Mutating a nanobody against a DUF3240 family protein

The target is a DUF3240 family protein from Undibacterium: MIHNLEQNAVLQLAIPRTLDEDIADLLLAHPELASGFTLLPAQGMGQHTRLLSAMEQVQGRSQRQLFLVCGALAQLRALLQLLNQHFPGADIHYWITPVIESGSLQ

The starting binder, a nanobody numbered sequentially along its chain: EVQLVESGGGLVQAGGSLGLSCSASGLISRVPIMGWYRQAPGKQREFVARIMRSGYSGYADTVKGRFTISRDNAKNTVYLQMNSLKPEDTAVYYCSSSNFTEVIYWGQGTLVTVSS

Co-folded model of the target and the binder:
């Protein structure tokens, strides 16, 4: 059996919607760290979440984008260091989950 | 390739204000962060401010509250409004464009002199 050991994790980034193009710019500028991403609209709320628009303030939830980035754990950790350097205090939350198996259907 | 051209430098008295601009030409999609650095005589070039395509910005501690960076993406132009200027702000100011790891393109610089 042959499987792709390079993509053994998923980095999940919950970011304010206002930053979605900046995060996409960073990911596209560094294909060596991430070959691509999947984007899901989301809403979220936490203890330190700022509500930035009139609609968000009425709803009581922040508009978020969830980036899903599949890759090797070492490369995802390097990506996090780069993100932390450029977006300190930007209310970005992340977690990394292991991937049992990944691939592309032929 | 990107070319950066600064303008707006000059002589100003302490406490005064000065606005810099930087026009970018070329393919900036691979270098989306625009910013300003400065170099005083005998010192290393230091970070002043940067701004991302969304307007998300950051500043050196020494200029926070006094300087404001902004950008007009339609014109590929970045601005630095400098208020409450001090003699220690005297430097050559360089426009920059970077890729989140390093600055890739530099302008030729514009001199700002703040007299006491």
């Amino acid at each position: 059996m042959i499987h792709n050991l390079e993509q053994n994790a998923v980095l999940q980034l919950a970011i304010p919607r206002t930053l979605d193009e900046d995060i996409a710019d960073l990911l596209l500028a560094h294909p060596e760290l991430a070959s691509g991403f999947t984007l899901l609209p989301a809403q979220g709320m936490g203890q330190h979440t700022r509500l930035l628009s009139a609609m968000e303030q009425v709803q009581g939830r922040s508009q978020r984008q969830l980036f899903l980035v599949c890759g090797a754990l070492a490369q995802l950790r390097a990506l996090l260091q780069l993100l932390n350097q450029h977006f300190p205090g930007a209310d970005i939350h992340y977690w990394i989950t292991p991937v049992i198996e990944s691939g592309s259907l032929q | 390739e990107v070319q950066l051209v600064e303008s707006g430098g000059g002589l100003v008295q302490a406490g005064g204000s000065l606005g810099l601009s930087c026009s970018a030409s070329g393919l900036i999609s691979r270098v989306p962060i625009m910013g300003w650095y400065r170099q005083a005589p005998g010192k290393q070039r230091e970070f002043v401010a940067r701004i991302m395509r969304s307007g998300y910005s950051g500043y050196a501690d020494t200029v926070k509250g006094r300087f404001t960076i902004s950008r007009d993406n339609a014109k590929n132009t970045v601005y630095l409004q400098m208020n409450s200027l001090k003699p220690e702000d005297t430097a050559v100011y360089y426009c920059s464009s970077s890729n989140f790891t390093e600055v890739i393109y530099w302008g030729q610089g514009t001199l700002v002199t703040v007299s006491s």

All structures and outcomes here are computed predictions, and none has been confirmed by experiment.

Is S54D, in the binder's CDR2, a predicted gain, loss or wash?

Result: A loss, so the starting design remains the running best. Binder Ser54 hydrogen bonds to target Asp22 through both backbone and side chain, whereas the candidate has no reliable binding pose. Aspartate probably brings repulsion, placing one negative charge beside another.

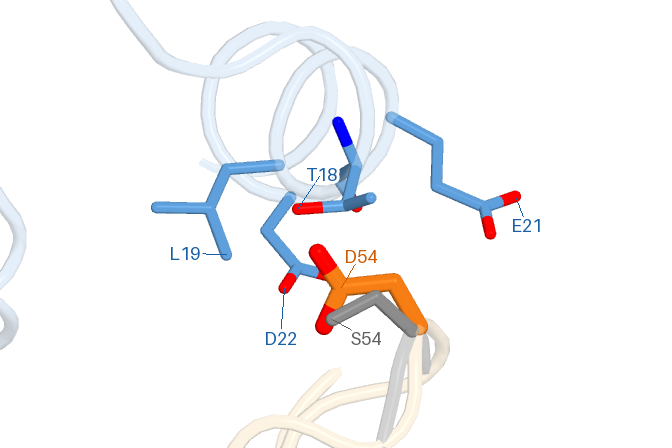
S54D overlaid on the earlier pose near target Glu21 and Asp22, with the old side chain gray, the new one orange and target residues blue. These views use one predicted model apiece and draw its polar contacts as dashes; the discussion ignores those that don't recur across predictions.

Would passing over V31I, in CDR1, mean missing a better binder?

Result: Yes, predicted binding improves, and V31I joins the running best. Neither valine nor the larger isoleucine touches the target consistently, and binder Phe100 loses a backbone hydrogen bond to target His86. The contacts do not explain this gain.

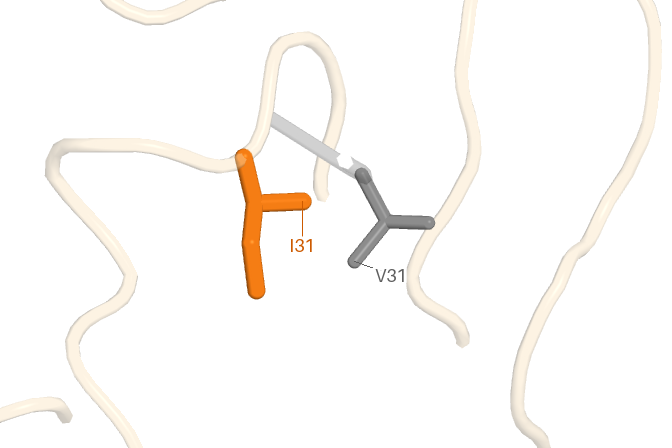
V31I, with no target residue close enough to draw.

Do P32G in CDR1 and Y56F in CDR2 leave predicted binding better or worse than the running best?

Result: Worse, and neither is kept. Glycine gives up binder Pro32's packing against target Asp25. Phenylalanine retains binder Tyr56's contacts with target Leu19, Phe87 and Ala90 and rests against Pro88, but lacks the hydroxyl that bonds to the Pro88 backbone. Binder Arg53 and Ser54 also lose some contact. Either mutation could be responsible.

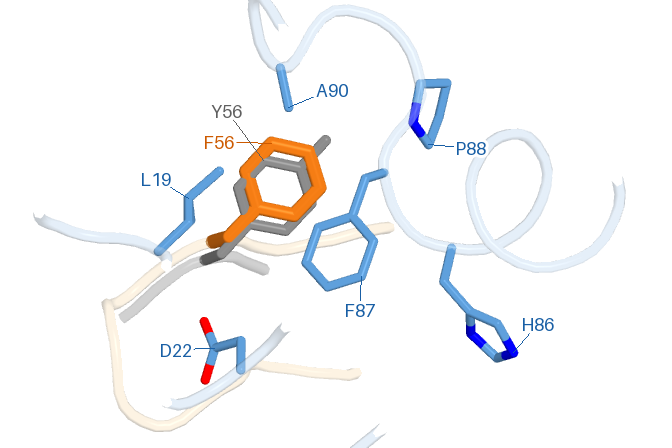
Y56F among target Leu19, Phe87, Pro88 and Ala90.

Could P32K, together with F100L in CDR3, raise the predicted affinity?

Result: No, it falls sharply, and the pair is discarded. In the running best, binder Pro32 meets target Asp25, while binder Phe100 lies against target Asp22, Asp25, Leu26, His86 and Phe87. The candidate finds no convincing pose. Losing the rigid proline, the broad aromatic ring or both could account for that.

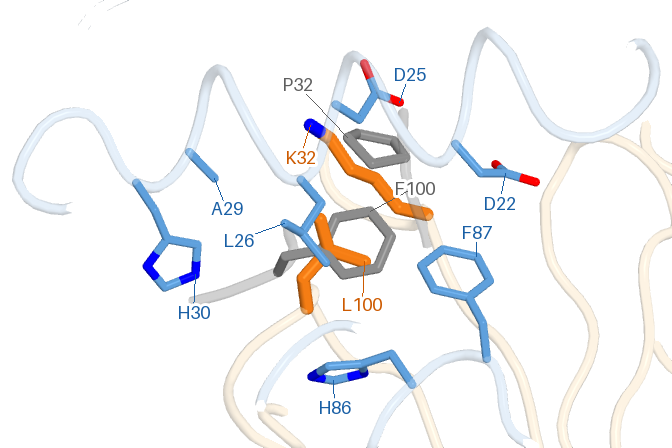
F100L and P32K near target Asp25, Leu26, His86 and Phe87.

With Ile31 now in the binder, is the S54D variant predicted to bind more tightly than the running best?

Result: No, far more weakly, and Ser54 stays. The serine's hydrogen bonds to target Asp22 again give way to an uncertain pose. Seeing this in two backgrounds strengthens the inference that like charges clash here.

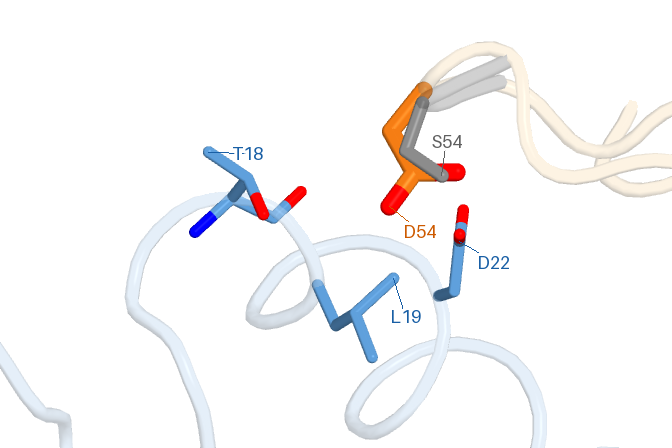
S54D overlaid on the earlier pose near target Thr18, Leu19 and Asp22.

What does the prediction give for P32L: gain, loss or wash?

Result: A loss, so Pro32 stays. Leucine still leans on target Asp25, and binder Phe100 even recovers its backbone hydrogen bond to target His86. Contacts alone do not account for the decline, though proline's stiff backbone may help shape CDR1.

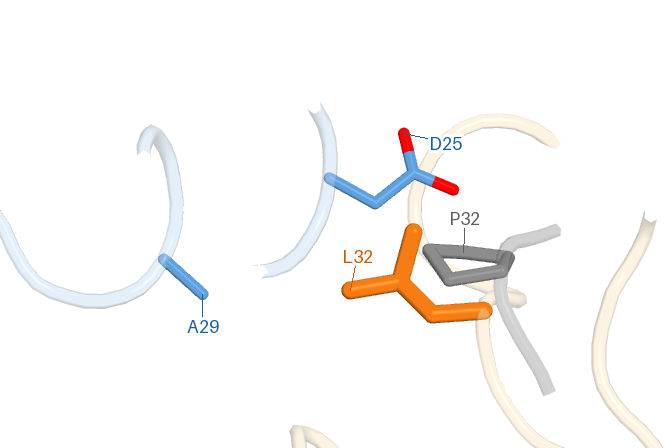
P32L beside target Asp25 and Ala29.

If the single mutation F100L were left off the panel, would a better binder be missed?

Result: No, predicted binding drops steeply, and Phe100 stays. This mutation alone is enough to leave the binder without a dependable pose. Leucine is hydrophobic too, but it probably cannot match a flat ring's coverage of the surface around target Leu26, His86 and Phe87.

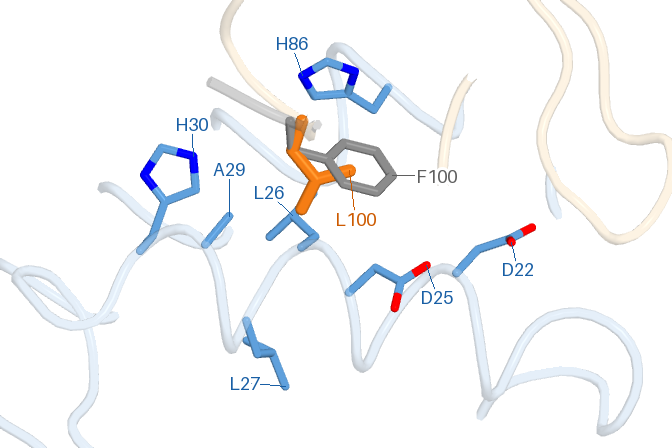
F100L overlaid on the earlier pose near target Asp25, Leu26 and His86.

Is the binder expected to fare better or worse with M52K and Y56N, both in CDR2?

Result: Much worse, and neither is carried forward. Binder Met52 packs against target Asp22, His86 and Phe87, and binder Tyr56 covers target Leu19, Phe87 and Ala90. No clear pose emerges with the replacements. A charged lysine and a small polar asparagine plausibly suit this largely nonpolar patch poorly, though their effects cannot be separated.

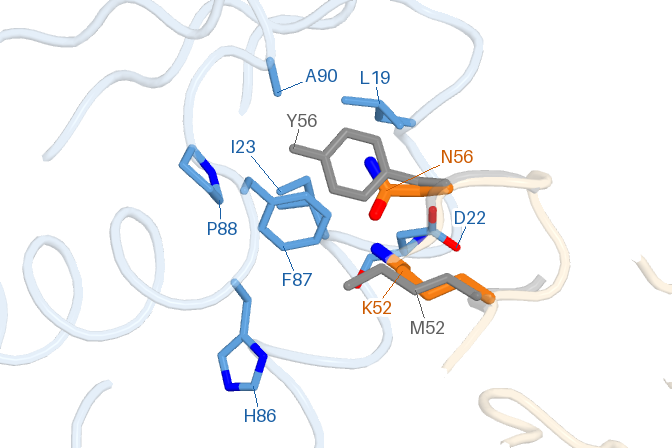
Y56N and M52K overlaid on the earlier pose near target Leu19, Asp22, His86 and Phe87.

Might R50H in CDR2, combined with F100L, boost modelled binding?

Result: No, it weakens greatly, and the running best stands. Binder Arg50 hydrogen bonds to the backbone and side chain of target His86, which binder Phe100 also touches. The candidate cannot be placed with confidence. Because F100L does this alone, the result says little about histidine at position 50.

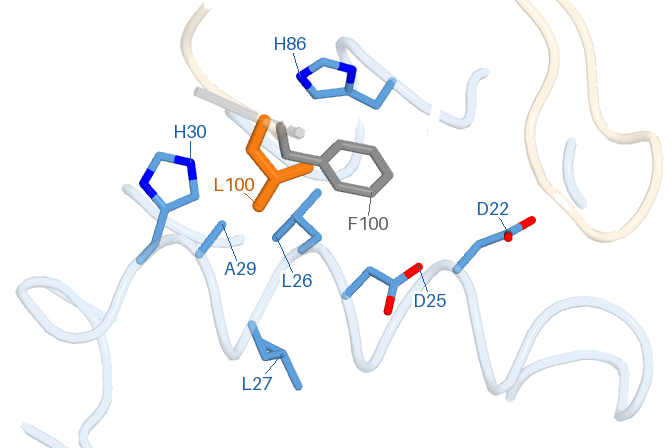
F100L overlaid on the earlier pose near target Leu26, His30 and His86.

Is a candidate carrying P32N and R50A predicted to hold the target more tightly than the running best?

Result: No, much less tightly, and it is set aside. Its pose is unreliable. Alanine cannot reproduce binder Arg50's hydrogen bonds to target His86, and asparagine replaces the binder proline resting on target Asp25. Either change, or both, may matter.

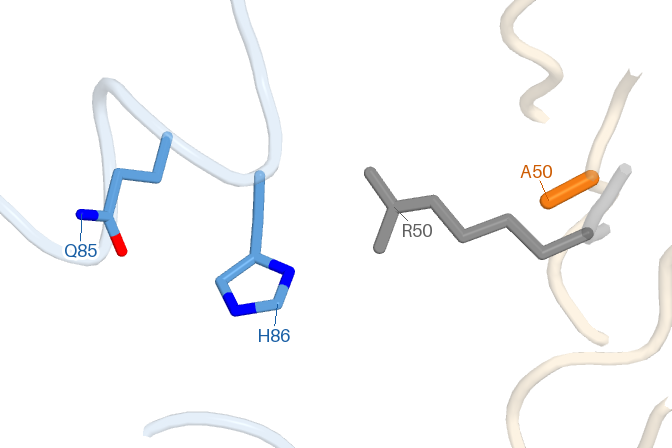
R50A near target Gln85 and His86.

Do R53K and G58V, both in CDR2, add up to a computed gain, loss or wash?

Result: A gain, and both enter the running best. Binder Lys53 keeps the arginine's salt bridge to target Asp25 and adds one to Glu21, a good match for this acidic helix. Binder Val58 reaches target Pro88, where glycine made no lasting contact. Meanwhile, binder Arg50 shifts its bond from the backbone of target His86 to that of Gln85. This candidate cannot divide the credit between the mutations.

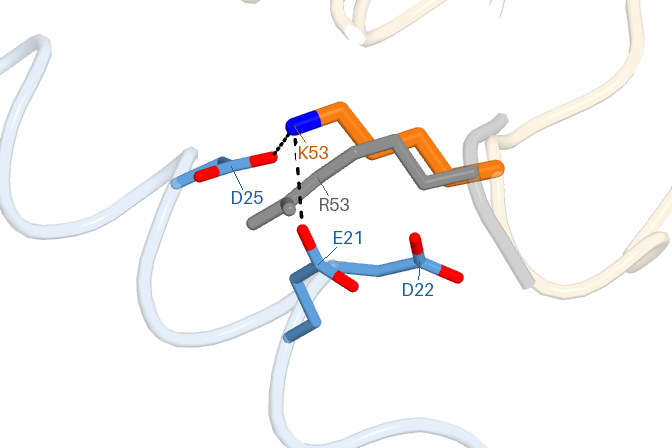
R53K beside target Glu21, Asp22 and Asp25.

Would skipping the CDR3 pair S98D and F100Y mean overlooking a better binder?

Result: Yes, the pair is predicted to bind better and joins the running best. Binder Tyr100 preserves the ring's packing on target Asp25, Leu26, His86 and Phe87 and the backbone hydrogen bond to His30, while losing contact with Asp22. Binder position 98 has no consistent target contact as serine or aspartate. The contacts reveal neither why the pair helps nor which mutation does.

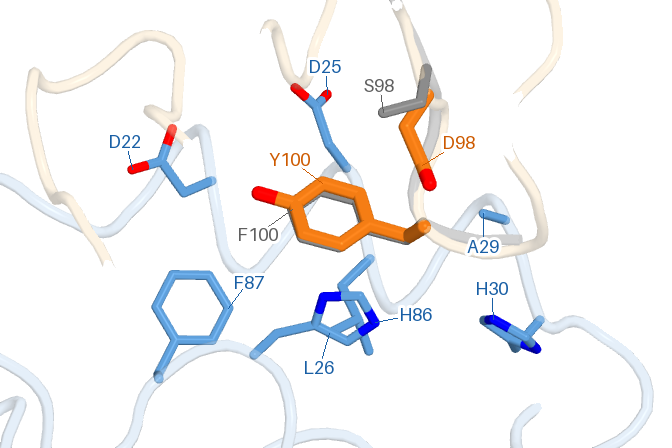
F100Y and S98D with target Asp25, Leu26, His30, His86 and Phe87.

Does V58A leave modelled binding better or worse than the running best?

Result: Worse, so Val58 stays. Alanine no longer reaches target Pro88, suggesting that valine's extra nonpolar bulk earns its place. That supports a contribution from G58V to the earlier gain.

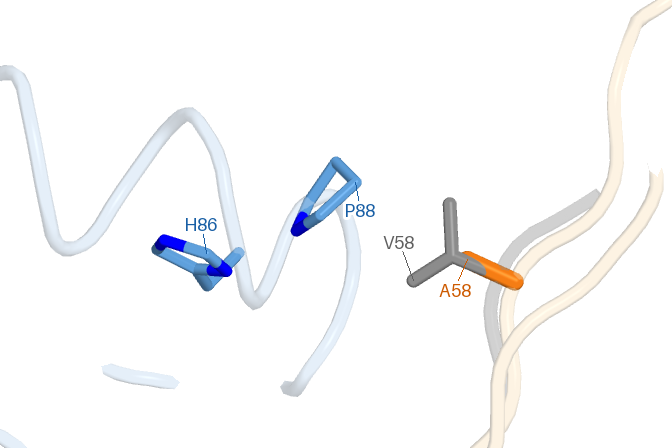
V58A near target His86 and Pro88.

Could S54T in CDR2 and N99Q in CDR3 increase the expected affinity?

Result: No, it declines, and neither is kept. Binder Thr54 maintains serine's hydrogen bonds to target Asp22 and adds packing there. Binder Gln99, like the asparagine before it, only grazes target Ala29. The contacts offer no clear cause for the decline.

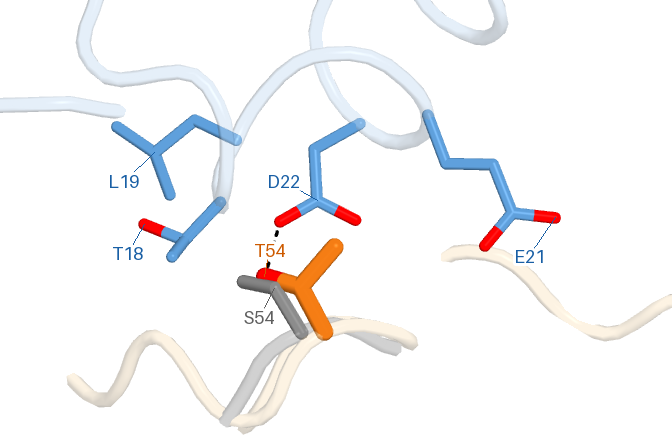
S54T beside target Leu19, Glu21 and Asp22.

Is the Y100I variant predicted to bind more tightly than the running best?

Result: No, more weakly, and Tyr100 stays. Isoleucine still meets target Asp25 and Leu26 and picks up Ala29, but loses His86, Phe87 and the backbone hydrogen bond to His30. Taken with the leucine result, this suggests that an aromatic ring is better able to span the two target helices.

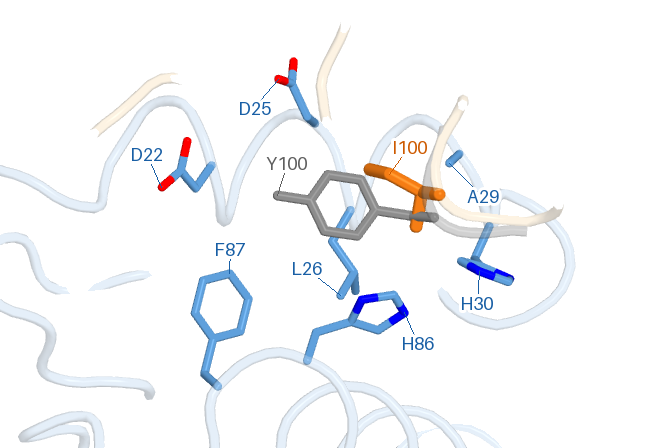
Y100I among target Asp25, Leu26, Ala29, His86 and Phe87.

Are I33V in CDR1 and Y56H in CDR2 a predicted gain, loss or wash?

Result: A loss, and both are discarded. Shortening binder Ile33 removes its faint contact with target His86. Binder His56 still packs on target Leu19, Phe87 and Ala90 but misses the hydrogen bond to the Pro88 backbone. Phenylalanine missed it too, hinting that tyrosine's hydroxyl matters, although neither substitution is tested alone.

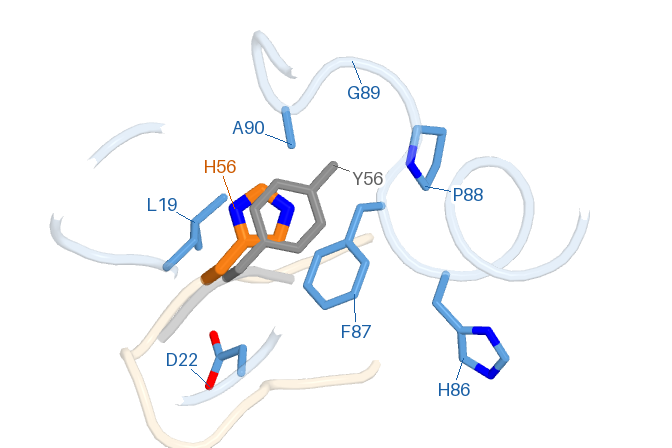
Y56H among target Leu19, Phe87, Pro88 and Ala90.

Would leaving out S54D with Y56S mean missing a better binder?

Result: No, predicted binding is far weaker, and the running best is unchanged. The candidate has no trustworthy pose. It puts a negative charge beside target Asp22 and removes the binder ring covering target Leu19, Phe87 and Ala90. Since S54D is damaging alone, the cost of Y56S remains unknown.

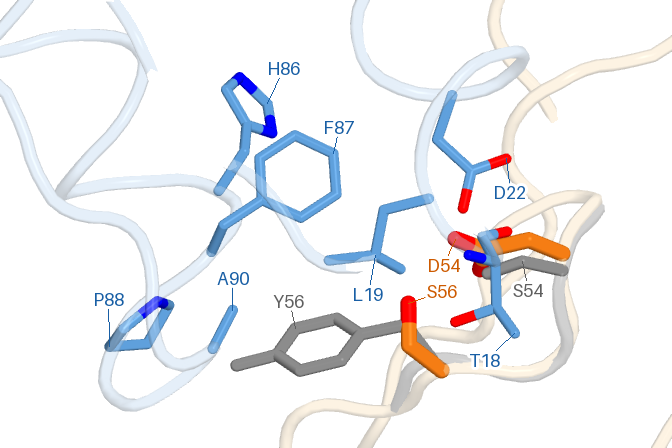
Y56S and S54D overlaid on the earlier pose near target Leu19, Asp22, Phe87 and Pro88.

The best design overall carries V31I, R53K, G58V, S98D and F100Y. It is predicted to bind far better than the start, with moderate confidence in its modelled interface.

Final binder: EVQLVESGGGLVQAGGSLGLSCSASGLISRIPIMGWYRQAPGKQREFVARIMKSGYSVYADTVKGRFTISRDNAKNTVYLQMNSLKPEDTAVYYCSSDNYTEVIYWGQGTLVTVSS

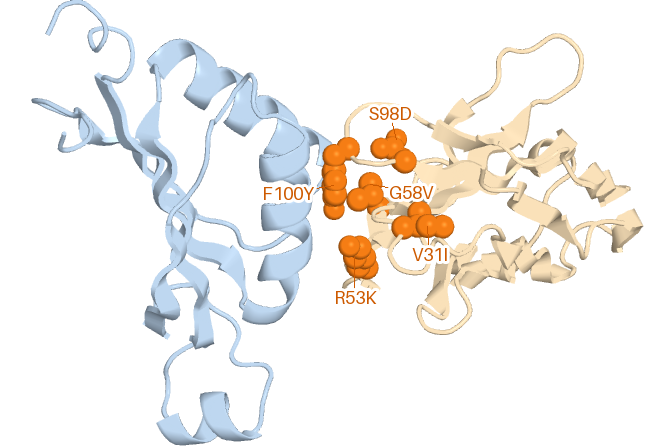
The final complex, with the target pale blue, the binder pale orange and side chains that differ from the start as orange spheres.

For this target, the predictions favor an interface carried by CDR2 and CDR3. Binder position 100 prefers an aromatic ring across target Asp25, Leu26, His86 and Phe87, with neighboring Thr101 resting on target His30. Binder Met52 and Tyr56 cover the patch around target Phe87, the tyrosine also bonding to the Pro88 backbone, and binder Val58 supplies nonpolar bulk against Pro88. The target's acidic helix suits a positive side chain at binder position 53, facing Glu21 and Asp25, and a small, neutral hydrogen bond donor, serine, at 54, facing Asp22.

The predictions also favor keeping binder Pro32 and Ile31, and Asp98 alongside Tyr100, for reasons the contacts leave open. They argue most clearly against aspartate at 54, leucine or isoleucine at 100, leucine at 32 and alanine at 58. Replacing binder Arg50, Met52 or Tyr56 also looks risky, though that evidence comes only from paired mutations.